The surface this nanobody covered on the twitching motility protein PilT, from Sulfolobaceae, took in several strands, the end of a helix, the neighbouring loops and a glycine-rich stretch at the start of the chain. The binder met it with its framework as well as its three CDR loops.

The target sequence: MGSGGSIGVLIDTNILLYVYDKADPFNAILDKFEYKPRFYIHKLVLNELDMLQSKYKKSTKIQSKVNVAKEYLEVFRGWWELIDLYSDLPTDDALIATSKTMGLILFTNDEELRHRALKENIEIIFMGRGGKIIKSFHTI

The starting nanobody: QVQLQESGGGLVQAGGSLRLSCAASGSIAGAKRVGWYRQAPGKQREFVAISTVDGTESAGSVKGRFTISRDNAKNTVYLQMNSLEPEDTAVYYCNVQIGLVWYWGQGTQVTVSA

Folding the sequences together gives this model.
């Protein structure tokens, strides 16, 4: 698909954790745009999944949420690429900086992160009621 | 739409250098971002370097060794690769962003022997 071009989407941790609750974020985006964008998973997002498992070893629910998120990423391995930029920053800061530098749309349901991203003129996607994809455009 | 073609790949000994070129079929003067990615056998494609209006950034694994540049007059993006290691062996792809849309090249093979 070299001549057609594509957009890029950076996925936040909370989106992956929703897979436990039957969300299907990669297919939801594909259905919304009617083509598959290039998905990116930040190294720090993967580290957060590991940290949740390490911190809450006794919580069956947290272990299940993270295992489902990890299994989802393996099933869709051909759809996403790893990105390791600004990894010395806290995760939310790294996601903002990475989205800005790489010209990526940020996919997150975290309200605070959404507000910060909007202030930086980053395009945002979030999941609304019923798993509906909502694209937030903030043109200046 | 823009078509991209990488060149300059090949076989090189560890510690050596290569310069990759990426020729564009149309003007890249208006491109917001130009970048390089790579994919090693059996691995996912990964970010290598990007140039934006704010400067350049590189993946940690290549920082200090690889330098991205571009020549808008020649419609060409470059990747200077120094101190090459066997772990740098991969197919290297360039890309450019016009608007929100990224266009990708077909790749060039770089092989670094021990």
């Amino acid at each position: 698909m070299g001549s057609g071009g594509s957009i890029g989407v950076l996925i936040d941790t909370n989106i992956l954790l929703y897979v436990y609750d039957k969300a299907d974020p990669f297919n939801a985006i594909l259905d919304k745009f009617e083509y598959k964008p290039r998905f990116y998973i930040h190294k720090l997002v993967l580290n957060e999944l590991d940290m949740l498992q390490s911190k809450y070893k006794k919580s069956t629910k947290i272990q299940s949420k993270v295992n489902v998120a990890k299994e989802y990423l393996e099933v869709f391995r051909g759809w996403w690429e790893l990105i390791d930029l600004y990894s010395d920053l806290p995760t939310d800061d790294a996601l903002i900086a990475t989205s800005k530098t790489m010209g990526l749309i940020l996919f997150t349901n975290d309200e605070e992160l959404r507000h910060r991203a909007l202030k930086e003129n980053i395009e945002i996607i979030f999941m609304g009621r019923g798993g509906k994809i909502i694209k937030s455009f903030h043109t200046i | 739409q823009v078509q991209l073609q990488e060149s300059g790949g090949g076989l090189v000994q560890a510690g050596g250098s290569l310069r990759l070129s990426c020729a564009a079929s149309g003007s890249i003067a208006g491109a917001k971002r130009v970048g390089w990615y790579r994919q090693a056998p059996g691995k996912q494609r990964e970010f290598v370097a990007i140039s934006t209006v704010d400067g350049t950034e590189s993946a940690g694994s290549v920082k200090g060794r690889f330098t991205i540049s571009r020549d808008n007059a020649k419609n060409t993006v470059y990747l200077q690769m120094n101190s090459l290691e066997p772990e740098d062996t991969a197919v290297y792809y360039c890309n450019v962003q016009i608007g929100l849309v990224w266009y990708w090249g077909q790749g060039t093979q770089v092989t670094v022997s021990a």

Numbering runs sequentially along each chain, with no antibody scheme. Every structure and every shift in binding described here was computed, and none was checked by measurement. Each mutant was compared with the template, meaning the best design up to that point, and all changes were made in the binder.

The first mutant combined p.Arg33Met, p.Ile50Asp and p.Tyr103Lys. Arg33 in CDR1 had hydrogen-bonded to the backbone of target Lys100 and Thr101, at the helix end. Ile50 in CDR2 had rested on target Thr101 and Met102, and Tyr103 in CDR3 on target Gly4 and Gly5. Per the model, the trio probably lowered affinity sharply. No reliable placement emerged, perhaps because methionine lacks arginine's hydrogen-bond donors and aspartate put a charge beside a greasy patch.

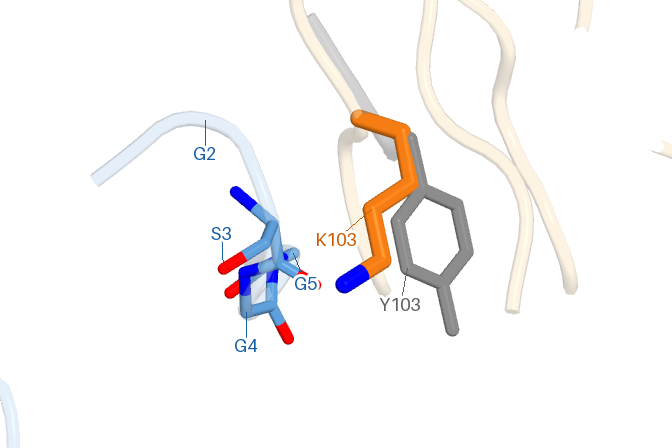
The p.Tyr103Lys change laid onto the template's pose near target Gly2 to Gly5, with the old side chain gray, the new one orange and target residues blue. Dashes in these pictures mark polar contacts in a single prediction; the text follows the consensus of the predictions, so the two can differ.

Next, p.Arg33Ser and p.Ile50Thr put small polar residues at the same two positions facing the helix end. These changes were predicted to hurt binding badly, and the complex could not be modelled with confidence. Serine was probably too short to reach the target backbone, while threonine offered less nonpolar surface than isoleucine.

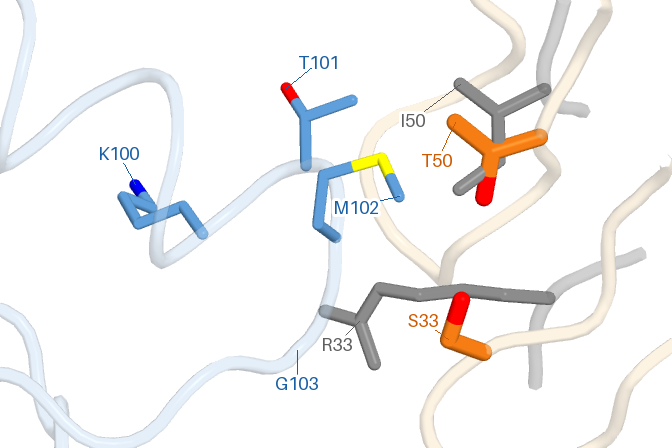
The p.Arg33Ser and p.Ile50Thr changes beside target Lys100 to Gly103.

In CDR2 came p.Thr52Asn, p.Gly55Gln and p.Thr56Ala. Thr52 had leaned on target Thr101, and the other two had made no lasting contact. The set appeared beneficial to predicted binding and became the template. Asn52 hydrogen-bonded to the backbone of target Thr101 and Gln55 to target Tyr86, while Ala56 stayed clear. Framework Arg45 and Phe47 also gained backbone hydrogen bonds with target Leu82, though binder Tyr37 lost touch with target Met102. The longer amide side chains may have helped seat the binder.

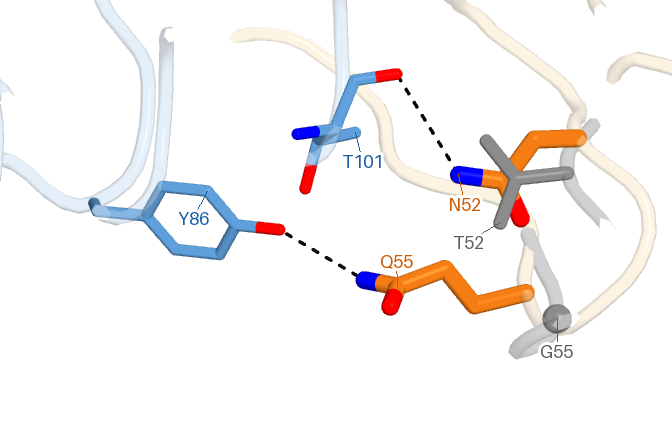
The p.Thr52Asn and p.Gly55Gln changes with target Tyr86 and Thr101.

Then p.Ile50Leu, p.Ala59Val and p.Trp102Leu were made together. Ile50 had sat against the helix end, Ala59 in CDR2 had grazed target Asp84, and Trp102 in CDR3 had formed a backbone hydrogen bond with target Ser6. The model suggested a steep fall in affinity and gave no trustworthy pose. All three positions stayed hydrophobic, so shape may have mattered.

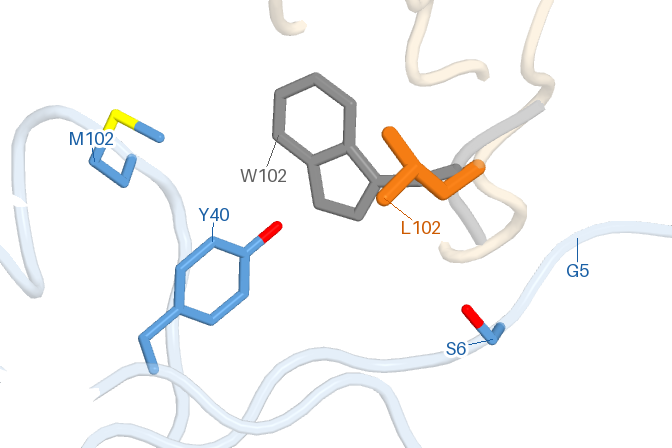
The p.Trp102Leu change laid onto the template's pose near target Gly5, Ser6, Tyr40 and Met102.

The combination of p.Arg33Lys, p.Ala59Gly and p.Trp102Thr revisited the residues facing the helix end, target Asp84 and target Ser6. It was computed to hurt binding severely, leaving the binder's position uncertain. Lysine kept the positive charge, but it may have been a poor substitute for arginine's flat, many-donor tip. The other changes could equally have been responsible.

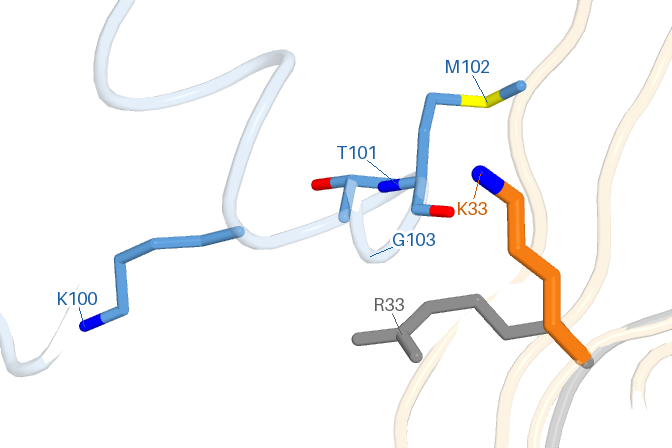
The p.Arg33Lys change laid onto the template's pose beside target Lys100 to Gly103.

Another mutant paired p.Ala59Val with p.Leu100Asn. Ala59 had only brushed target Asp84, as Leu100 in CDR3 had target Ser6 and Ile7. The pair appeared highly detrimental to modelled binding, with no dependable complex. Such faint original contacts did not explain so large a loss.

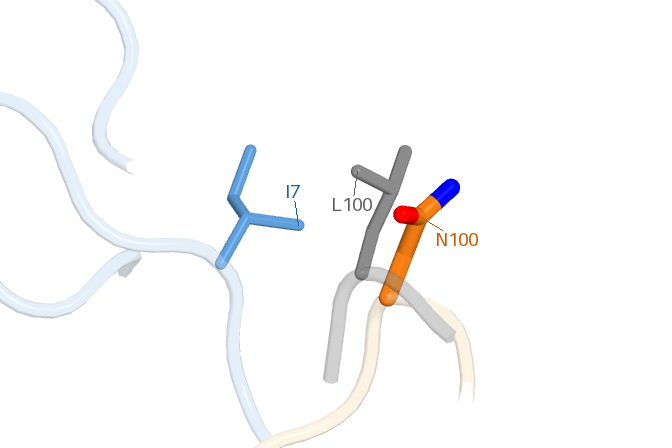
The p.Leu100Asn change laid onto the template's pose near target Ile7.

With p.Glu57Ile and p.Ala59Gln, both changes fell in CDR2, where Glu57 had lain against target Leu85 and Tyr86 and Ala59 beside target Asp84. Per the model, they probably lowered affinity a great deal. Ile57 kept the same neighbours, Gln59 hydrogen-bonded to the backbone of target Leu82 and Asp84, and Gln55 gained a bond to target Thr101. But the binder shifted, and its Arg33, Tyr37 and Gln44 lost their packing against target Thr101, Tyr40 and Trp80, respectively. The new bonds apparently did not repay that disruption.

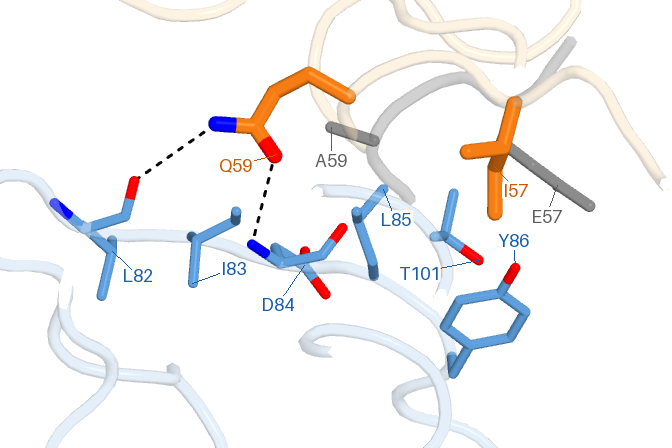
The p.Glu57Ile and p.Ala59Gln changes with target Leu82 to Tyr86 and Thr101.

In CDR3, p.Leu100Ile and p.Tyr103Asp replaced the leucine skimming target Ser6 and Ile7 and the tyrosine covering target Gly4 and Gly5. The changes were predicted to hurt binding greatly, and no convincing pose was found. A charged aspartate may have suited the bare glycine backbone poorly, though its effect was not separated from the isoleucine's.

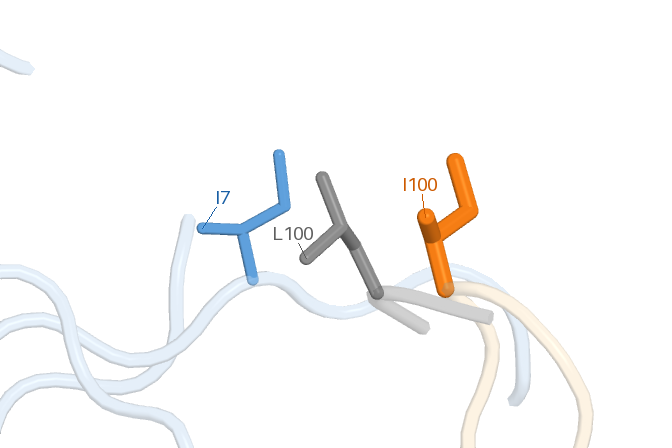
The p.Leu100Ile change near target Ile7.

The pair p.Arg33Asn and p.Glu57His altered the contacts with the helix end and with target Leu85 and Tyr86. It appeared strongly detrimental in the prediction, which could not settle on a placement. Asparagine can donate hydrogen bonds, but it plausibly lacked arginine's reach.

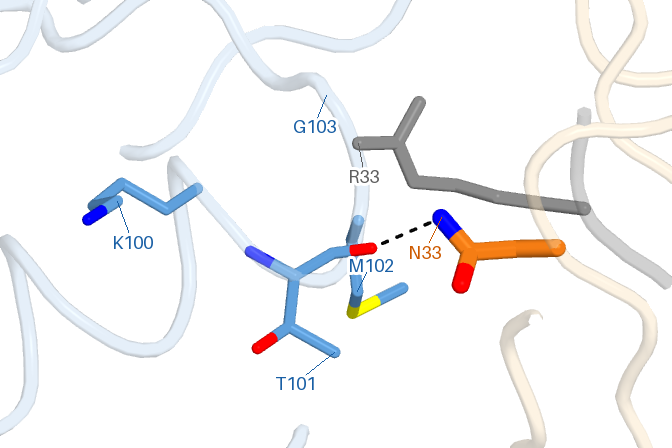
The p.Arg33Asn change beside target Lys100 to Gly103.

Back in CDR2 came p.Gln55Tyr, p.Glu57Asn and p.Ala59Tyr. Gln55 had hydrogen-bonded to target Tyr86, Glu57 had rested on that residue and Leu85, and Ala59 had been just within reach of target Asp84. By the model's estimate, affinity probably dropped far below the template's, and the pose was unreliable. Two new aromatic rings may have crowded this edge of the interface.

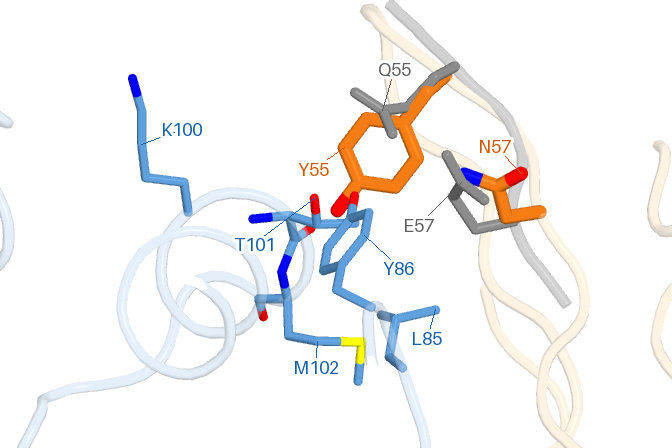
The p.Glu57Asn and p.Gln55Tyr changes laid onto the template's pose near target Leu85, Tyr86 and Lys100 to Met102.

Next were p.Arg33Leu and p.Val101Ser. Arg33 had gripped the helix end, and Val101 in CDR3 had nestled against target Gly5 and Ser6. These changes were expected to hurt binding heavily, and no credible complex formed in the model. Leucine's side chain cannot make hydrogen bonds and serine offers little nonpolar surface, so two separate contacts may have weakened at once.

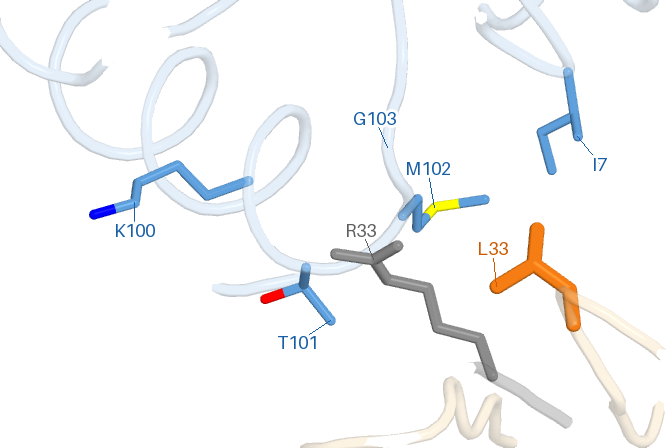
The p.Arg33Leu change with target Ile7 and Lys100 to Gly103.

The following mutant carried p.Val34Ala and p.Asn52Thr, the latter restoring the starting residue. Val34 in CDR1 had made no lasting target contact, while Asn52 had hydrogen-bonded to the backbone of target Thr101. The pair appeared highly beneficial to predicted binding and became the template. Ala34 stayed away from the target and Thr52 only grazed target Thr101, so contacts did not explain the gain. Position 34 usually points into a nanobody's core, and a smaller residue there might have adjusted how neighbouring Arg33 sat.

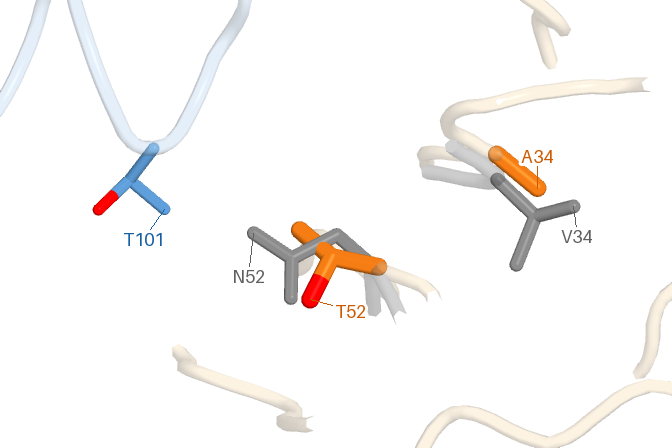
The p.Asn52Thr and p.Val34Ala changes, with target Thr101.

Then p.Gly30Ser in CDR1 joined two reversions, p.Gln55Gly and p.Ala56Thr. Only Gln55 had touched the target, lightly by now, at Tyr86 and Thr101. Per the model, the set probably lowered affinity substantially. None of the new residues held a contact, although framework Gln44 gained a hydrogen bond to target Arg77. Losing the glutamine's reach or altering the loops' backbone preferences could have been the cause.

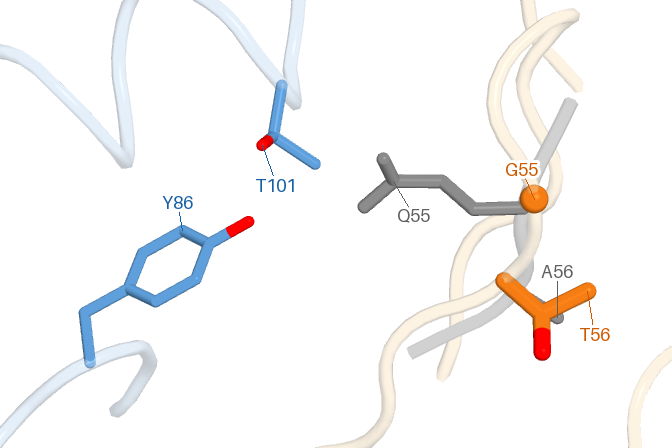
The p.Gln55Gly and p.Ala56Thr changes with target Tyr86 and Thr101.

The changes p.Ala29Leu in CDR1 and p.Val53Pro in CDR2 replaced residues that had kept clear of the target. They were computed to be roughly neutral for binding and were not carried forward. Neither new side chain engaged the target, which probably explained the tolerance.

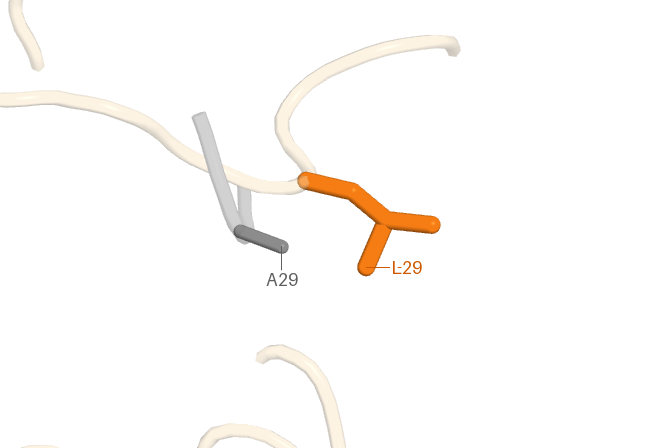
The p.Ala29Leu change, with no target residue close enough to be drawn.

Another set was p.Ala59Tyr, p.Trp102His and p.Tyr103Gln. Ala59 had brushed target Asp84, Trp102 had paired its backbone with target Ser6, and Tyr103 had lain over target Gly5. The set appeared very detrimental to modelled binding and yielded no secure pose. Tyrosine at 59 had featured in an earlier loss, making its bulk a suspect, though it was never tested alone.

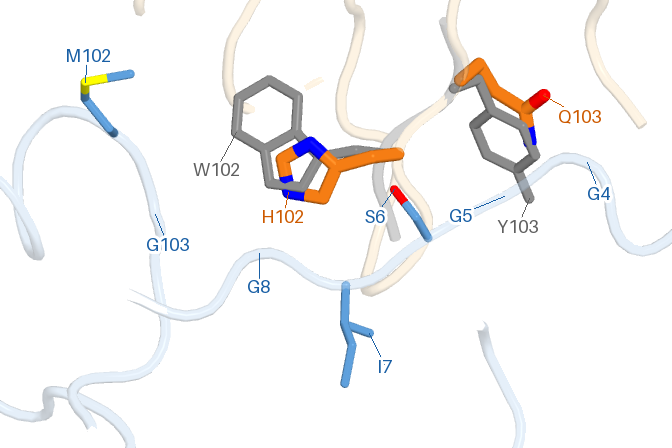
The p.Trp102His and p.Tyr103Gln changes laid onto the template's pose near target Gly4 to Gly8, Met102 and Gly103.

CDR3 then received p.Leu100Phe, p.Trp102Glu and p.Tyr103Ser. Leu100 had skimmed target Ser6, Ile7 and Glu123, while Trp102 and Tyr103 had met target Ser6 and Gly5. According to the model, affinity probably did not change much, and the template stayed. Phe100 settled against target Met1 and Gly5, and Glu102 touched target Ile7 and formed a salt bridge with target Arg38. Ser103 made no lasting contact, and the backbone bond to target Ser6 was gone. The new interactions seemingly offset the losses, so neither original aromatic residue was indispensable.

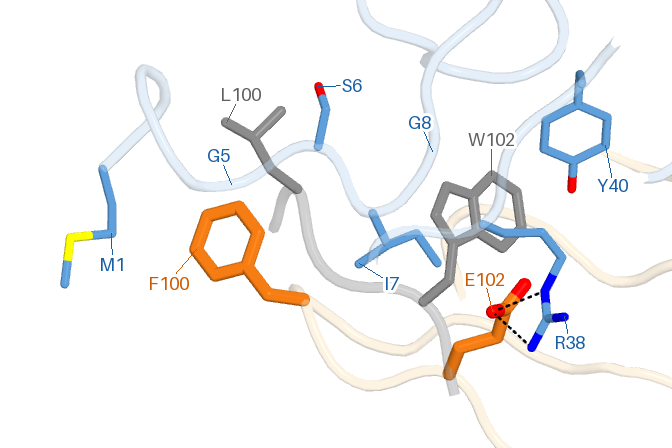
The p.Trp102Glu and p.Leu100Phe changes with target Met1, Gly5 to Gly8, Arg38 and Tyr40.

The pair p.Ala59Leu and p.Leu100Val replaced the light contacts with target Asp84 and with target Ser6, Ile7 and Glu123. It was predicted to be about neutral for binding and was not kept. Both new residues remained at the fringe, and added hydrogen bonds from binder Gln1 to target Ser3 and binder Glu57 to target Tyr86 brought no clear gain. Leucine's fit suggested that size alone had not caused the earlier losses involving position 59.

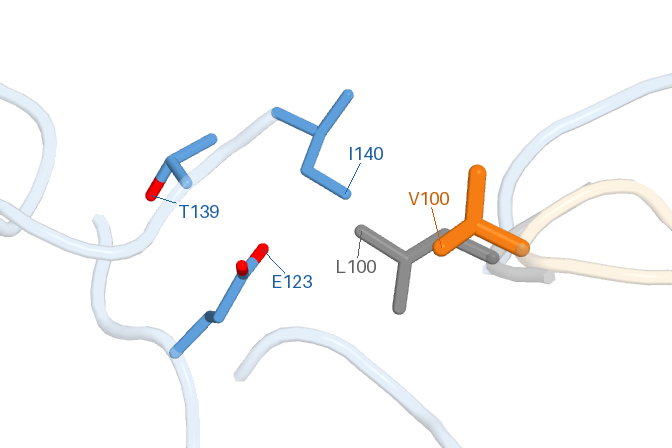
The p.Leu100Val change with target Glu123, Thr139 and Ile140.

The best design overall was the template that emerged from p.Val34Ala and p.Asn52Thr. It differed from the start by p.Val34Ala, p.Gly55Gln and p.Thr56Ala, and it was predicted to bind far better, with a confidently modelled interface.

Its sequence: QVQLQESGGGLVQAGGSLRLSCAASGSIAGAKRAGWYRQAPGKQREFVAISTVDQAESAGSVKGRFTISRDNAKNTVYLQMNSLEPEDTAVYYCNVQIGLVWYWGQGTQVTVSA

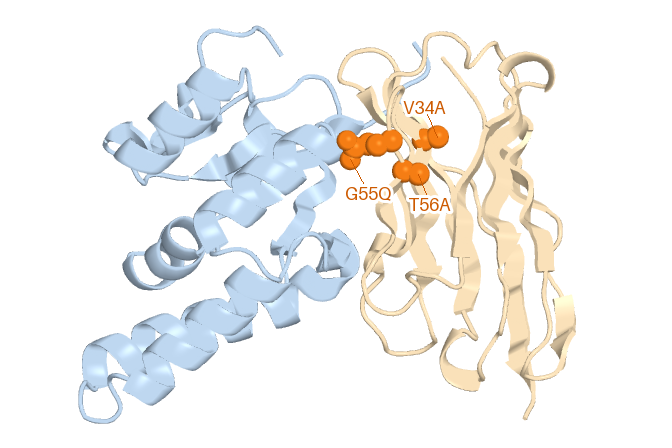
The final complex, with the target pale blue, the binder pale orange and side chains that differ from the start as orange spheres.

Against this target, the predictions favored a long hydrogen-bond donor at binder position 33, reaching the backbone of target Lys100 and Thr101. Every mutant without that arginine fared far worse, as did every one without Ile50, though all carried other changes. The unchanged framework supplied much of the remaining interface. Gln44 bonded to the backbone of target Arg77 and Trp80, Arg45 formed a salt bridge with target Glu81, and aromatic Phe47 covered target Ile83, Leu85 and Met102. Arg45 and Phe47 also paired their backbones with target Leu82, while Tyr37 and Trp104 met target Tyr40 and Arg38.

In the loops, the models favored keeping Glu57 beside target Tyr86, Gln97 bonded to target Gly103 and nonpolar Val101 against target Gly5 and Ser6. They also favored Ala34 with Thr52, and Gln55 with Ala56, as combinations. Position 100 accepted phenylalanine or valine, and position 102 accepted glutamate within a mutant that bridged to target Arg38. The predictions argued against giving up the arginine at the helix end, against casual substitution at 59, where only alanine and leucine appeared in well-performing designs, and against adding hydrogen bonds at the cost of shifting the whole binder.